Client: The target is a bacterial 8-oxo-dGTP diphosphatase: MSENRLDFIPLLRSDTLQVVACVIERDGEFLITKRLKTSHLGHCWEFPGGKLEAGESLATCAIRECREEIAVEVKPLRLLQEVFHAYPEKNVQLYFVLCELVSGTPQAVECADWRWVQPAQLSHYEFPEADKGIIESLRRTL

The starting minibinder is: SLNGLPLTITIFYDYIEKDGREVLIVEITVYLKDNKERKVTSILEFDIEDVEANREAFKKKVRREVLRIIEELLELQ

Structure prediction before any mutation:
């Protein structure tokens, strides 16, 4: 496992909600999913992922969430971005982990839909505000 | 304590080759939720060998820079 690029996290706070988002790449495209509980009014998309469990590494979380949500095997490669949001009620930490698709065809197990999307086309999908920074970064890189 | 401030801290990580050595680029941006136009960005560079040799020193340097640019952001009031 290539965890040496995932375990130097300077802002890790054990007293915050921690969420892993998996930026899965295949042949220059990124996998996006649509939430099951998305409002009827929007086409809200996101990266697959979920809450980090107690004692779980980012890599383990990424692998587990990809299996649970879309039934694929991934190899976590490195941390792309971390985002810390301070709110009066709760602090939230987001980790965007670059993953390589190892095997499997995505299935909508815990999501409403899925798409492989070219970087240039990411801006055509509606994402939560928290994802807009990584979207801009991915469009520049590829 | 940063609780109670509507603060966002974003850190991007990228790896490049420089003079035959792998370098970790750390781009840190801080802003207040109500004023994203007045953000402060700082970029650090680290030889990856130094990061791997002492991960805690790396983390401490990044935390120190985050605090420094938060102070800079707040001075813009």
């Amino acid at each position: 496992m290539s965890e040496n690029r995932l375990d130097f996290i300077p802002l890790l706070r054990s007293d915050t909600l921690q969420v892993v988002a998996c930026v899965i790449e295949r042949d220059g495209e990124f996998l996006i999913t649509k939430r099951l509980k998305t409002s009827h009014l929007g086409h809200c998309w996101e990266f697959p992922g979920g809450k980090l469990e107690a004692g779980e590494s980012l890599a383990t979380c990424a692998i587990r969430e990809c299996r649970e949500e879309i039934a694929v095997e991934v190899k976590p490669l490195r941390l792309l971005q971390e985002v810390f949001h301070a709110y009066p009620e709760k602090n939230v930490q987001l980790y965007f982990v670059l993953c390589e698709l190892v095997s499997g065809t995505p299935q909508a197990v815990e999501c409403a839909d899925w798409r492989w999307v070219q970087p240039a086309q990411l801006s055509h999908y509606e994402f939560p505000e928290a994802d807009k920074g990584i979207i801009e970064s991915l469009r520049r890189t590829l | 304590s940063l609780n109670g401030l509507p603060l966002t801290i974003t850190i991007f990580y990228d790896y490049i080759e420089k003079d035959g050595r792998e370098v970790l680029i750390v781009e840190i941006t801080v802003y207040l939720k109500d004023n994203k136009e007045r953000k402060v960005t700082s970029i650090l560079e680290f030889d990856i060998e130094d990061v791997e040799a002492n991960r805690e020193a790396f983390k401490k340097k990044v935390r120190r820079e985050v605090l420094r640019i938060i102070e800079e952001l707040l001075e813009l009031q």

Consultant: Every structure and binding change here is a computational prediction, not an observation.

Client: Is predicted binding gained or reduced with the binder substitution E22R?

Consultant: Neither; it's about unchanged. On the binder's second strand, E22 forms a salt bridge with target R5. Arginine finds no lasting partner and the pose shifts, yet the bridge appears dispensable. The starting design remains our reference.

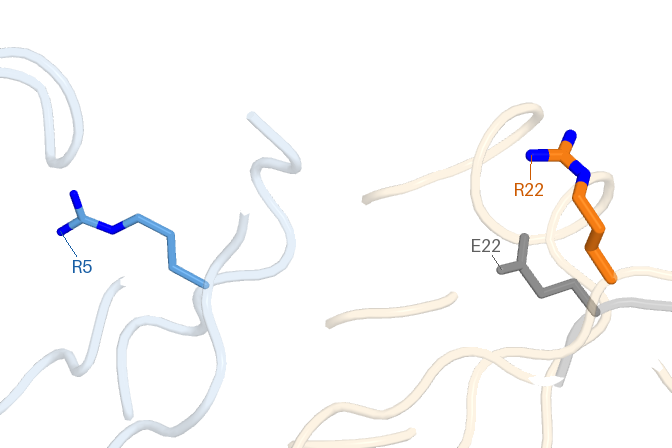
E22R beside target R5, with the old side chain gray, the new one orange and the target blue. Dashes in these pictures mark polar contacts in a single prediction; the discussion ignores those that don't recur across predictions.

Client: Does I9T represent a predicted improvement in binding?

Consultant: No, a regression. On the first strand, binder I9 rests against target L11 and F84. Threonine keeps the backbone hydrogen bond to F84 but loses the packing, probably because it is too small and polar for this hydrophobic patch.

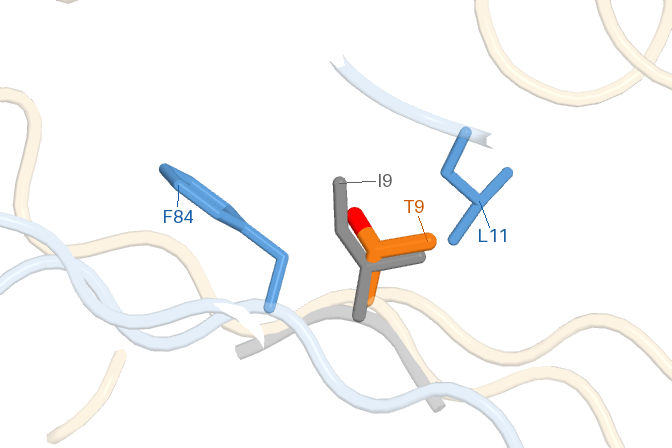
I9T with target L11 and F84.

Client: Is I11V/Y13A expected to bind more tightly than the reference?

Consultant: No, far less tightly. These first-strand residues normally pack against target F8, L11, L79, L80 and E82. The smaller replacements lose that packing and the pose changes: their backbone partners move from target E82 and L80 to F84 and E82. The larger side chains may hold the strand in register, though neither substitution is isolated.

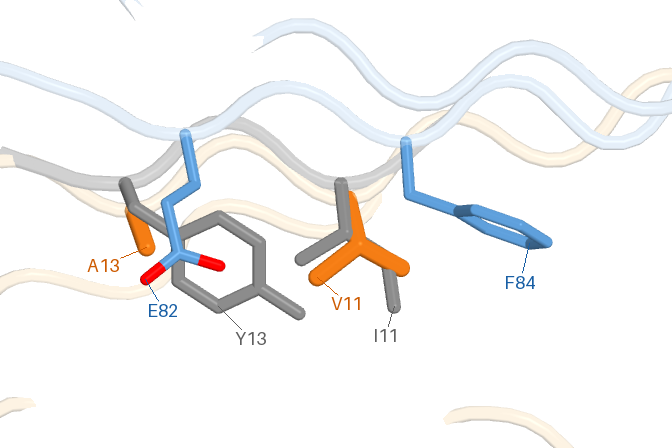
I11V/Y13A with target E82 and F84, the old binder overlaid on the new pose.

Client: Is E22W predicted to improve on the reference?

Consultant: No, it's roughly equal. Like arginine, tryptophan gives up the bridge to target R5 without settling against anything else. Elsewhere, binder S1 gains contacts with target A86, Y87 and P88.

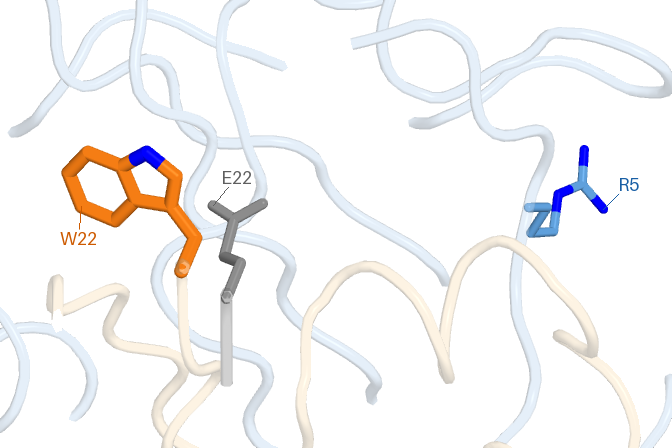
E22W with target R5.

Client: Does I11K/Y15E make this a better binder in the predictions?

Consultant: No, it's much the same. Binder K11 loses isoleucine's contact with target L11 but forms a salt bridge with target E82. Further along the strand, E15 trades tyrosine's packing against target R5 and R78 for a bridge to R5 and a hydrogen bond to target S2. Charge pairing may offset the lost packing.

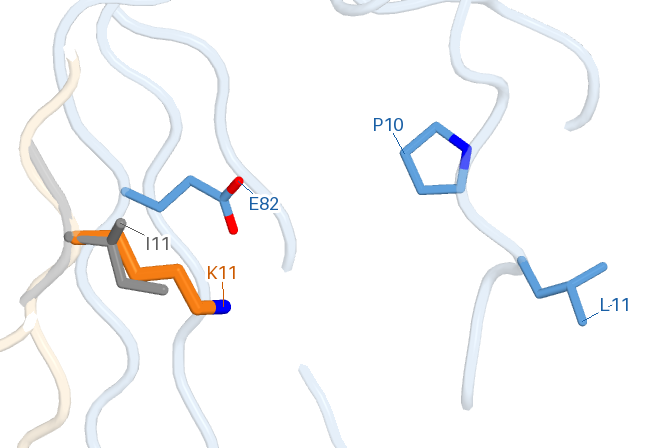
I11K with target P10, L11 and E82.

Client: Is modelled binding gained or reduced with I11K/K59F?

Consultant: Neither; it holds about level. Binder K11 again pairs with target E82. On the binder's second helix, K59 lies against target F8, I9 and P10, whereas phenylalanine keeps only F8. Together, the exchanges are tolerated.

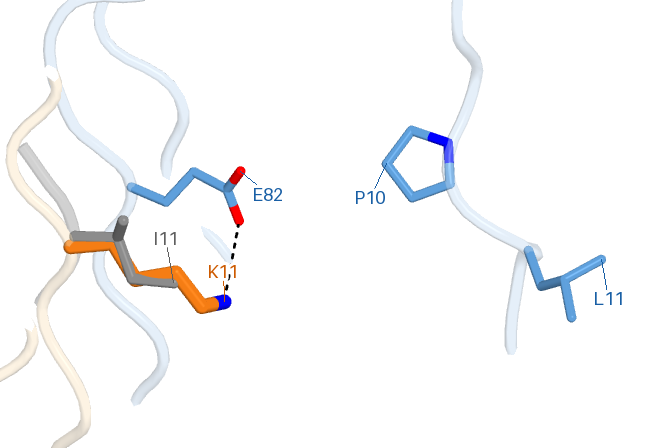
I11K beside target P10, L11 and E82.

Client: Does I11P represent an improvement in predicted binding?

Consultant: No, a large regression, and no reliable pose emerges. Binder I11 shares a backbone hydrogen bond with target E82, which lysine preserves. Proline lacks an amide hydrogen and fits strands poorly, so it probably disrupts the pairing.

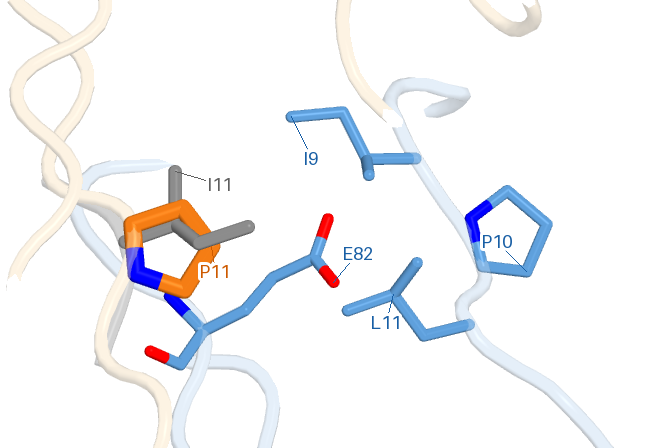
I11P with target I9, P10, L11 and E82.

Client: Is I11K/R55I expected to bind more tightly than the reference?

Consultant: No, about as tightly. On the second helix, binder R55 hydrogen-bonds to the backbone of target N4 and bridges to target D7. Isoleucine makes no persistent contact, while K11 again pairs with target E82. The arginine seems replaceable in this combination.

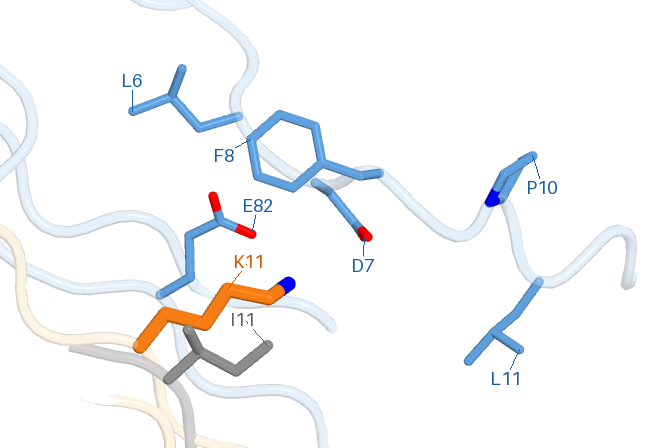
I11K with target residues including F8, L11 and E82.

Client: Would T8L/K59E be a predicted improvement on the reference?

Consultant: No, a step backward. On the first strand, leucine keeps threonine's packing against target H85 but loses its hydrogen bond. Binder E59 only grazes target F8, I9 and P10, where lysine packs, and nearby target D7 may repel it. Either substitution could be responsible.

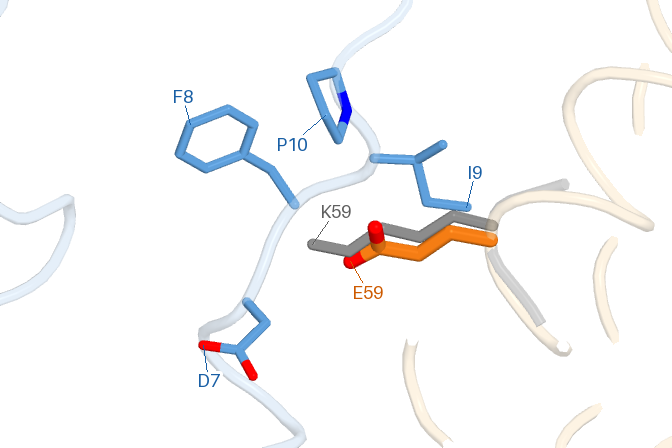
K59E with target D7, F8, I9 and P10.

Client: Does L5K make this a better binder, as modelled?

Consultant: No, there's little difference. This binder loop position hardly reaches target A86 with either side chain, which may explain the indifference, although the pose shifts.

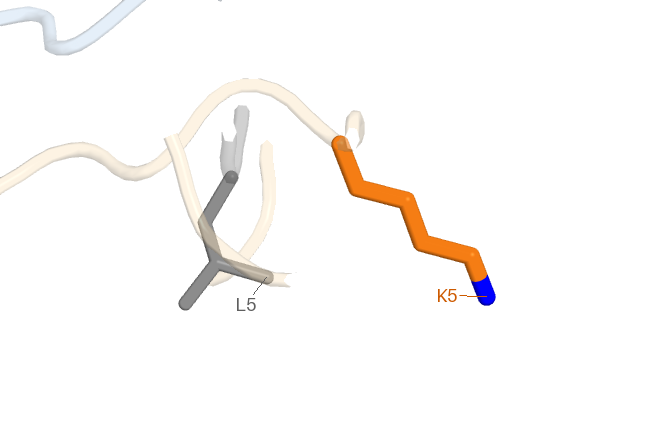
L5K, with the old binder overlaid on the new pose.

Client: Is computed binding gained or reduced with I9L/F12M?

Consultant: Neither; it's essentially unchanged. Leucine preserves the hydrophobic contacts with target L11 and F84 that threonine loses. On the same binder strand, F12 touches target Q81, G133, I134 and S137, while methionine retains only Q81, suggesting the ring isn't essential.

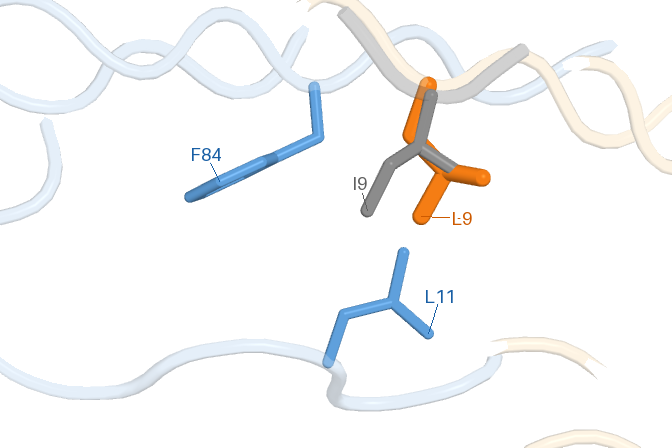
I9L with target L11 and F84.

Client: Does E22A represent a predicted improvement in binding?

Consultant: No, a large regression. Alanine loses the bridge to target R5, and the binder also loses K36's bridge to target E129 and I9's packing against target L11. Each loss also occurs with E22R or E22W at no clear cost, so the contacts don't explain this result.

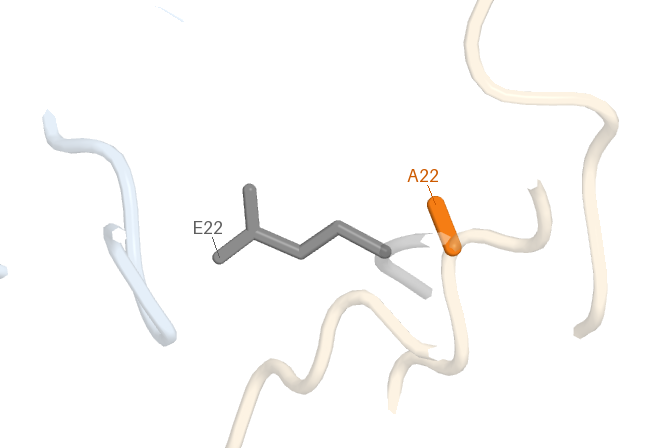
E22A, with the old binder superimposed on the new pose.

Client: Is K33N expected to bind more tightly than the reference?

Consultant: Yes, more tightly. In a binder loop, K33 merely brushes target Y87, whereas asparagine hydrogen-bonds to the backbone of target A86. Its short amide plausibly secures the end of the paired strands, although binder D14 loses its bridge to target R78. The K33N design becomes the reference.

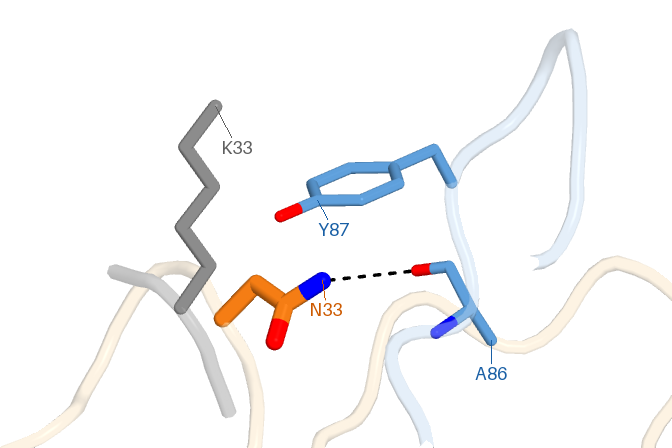
K33N with target A86 and Y87.

Client: Is adding L5I predicted to improve on that reference?

Consultant: No, it's roughly equal. Isoleucine, like leucine, scarcely meets target A86. Binder S1 gains a backbone hydrogen bond to A86 while N33 loses its bond there, possibly an even trade. L5I isn't kept.

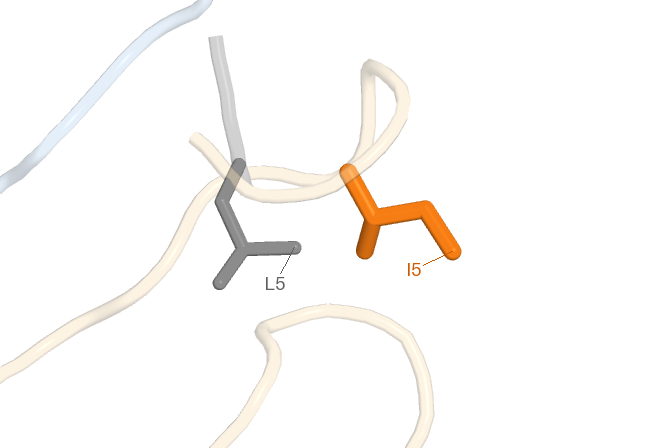
L5I, with the old binder laid over the new pose.

Client: Does T10I/F12N make this a better binder in the predictions?

Consultant: Yes, it does. On the first strand, T10 touches target Q81, and isoleucine extends that packing to the hydrophobic target V83. Binder F12, which in this reference rests only against target S137, gives way to an amide that hydrogen-bonds to both Q81 and S137. Each seems suited to its neighbours, but neither can be credited alone. Both join K33N in the reference.

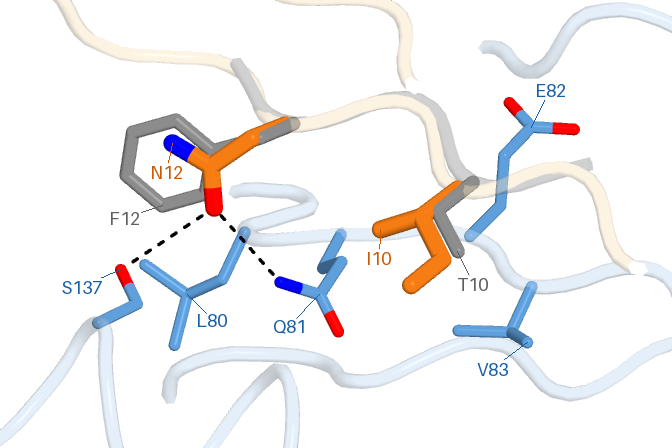
T10I/F12N with target residues including Q81, V83 and S137.

Client: Is predicted binding gained or reduced with I9L/K59I?

Consultant: Reduced. Leucine keeps target F84 but this time loses target L11. In the reference, binder K59 packs against target D7 and I9 and forms a salt bridge with D7; isoleucine touches only target P10. Losing the charge may matter, but I9L and an uncharged K59F are each tolerated in other combinations, so the cause is uncertain.

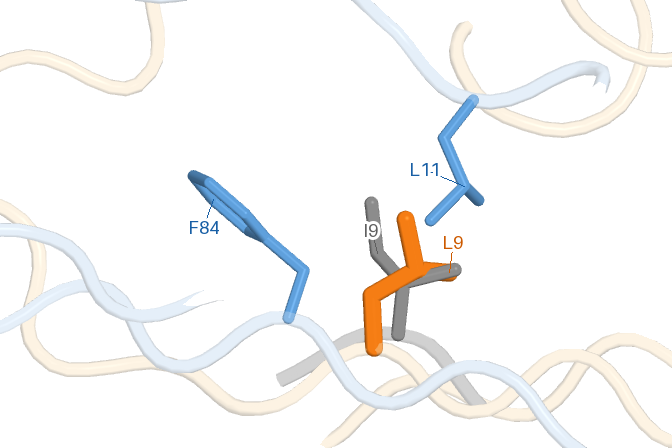
I9L beside target L11 and F84.

Client: Which design comes out best overall?

Consultant: T10I/F12N/K33N, which is predicted to bind far better than the start, with a confidently modelled interface: SLNGLPLTIIINYDYIEKDGREVLIVEITVYLNDNKERKVTSILEFDIEDVEANREAFKKKVRREVLRIIEELLELQ

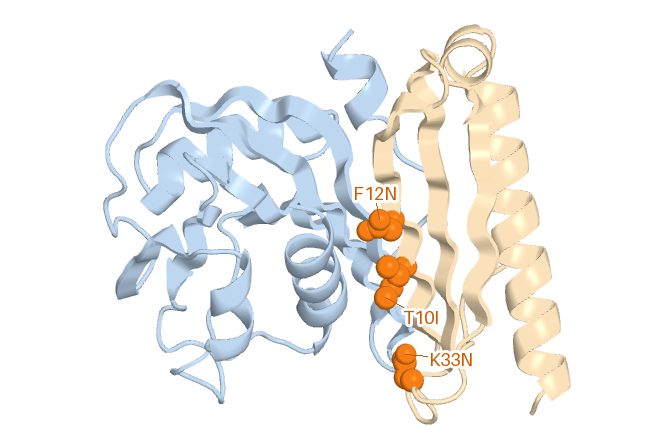
The final complex, with the target pale blue, the binder pale orange and the T10I/F12N/K33N side chains as orange spheres.

Client: What does this target want from a binder?

Consultant: The predictions favor a strand whose positions 7, 9, 11 and 13 pair backbone to backbone with target A86, F84, E82 and L80. Along that binder strand, they favor a hydrophobic side chain such as isoleucine at 9, and isoleucine at 10 together with asparagine at 12, matching target V83 and the polar Q81 and S137. Binder position 11 accepts isoleucine or, in the combinations tried, lysine facing target E82. Tyrosine at 13 supplies packing and a hydrogen bond. Off the strand, asparagine at 33 is favored for reaching the target backbone, and lysine remains the safer choice at 59.

They disfavor proline at 11, threonine at 9, shrinking 11 and 13 together, the pairs T8L/K59E and I9L/K59I, and, for unclear reasons, alanine at 22.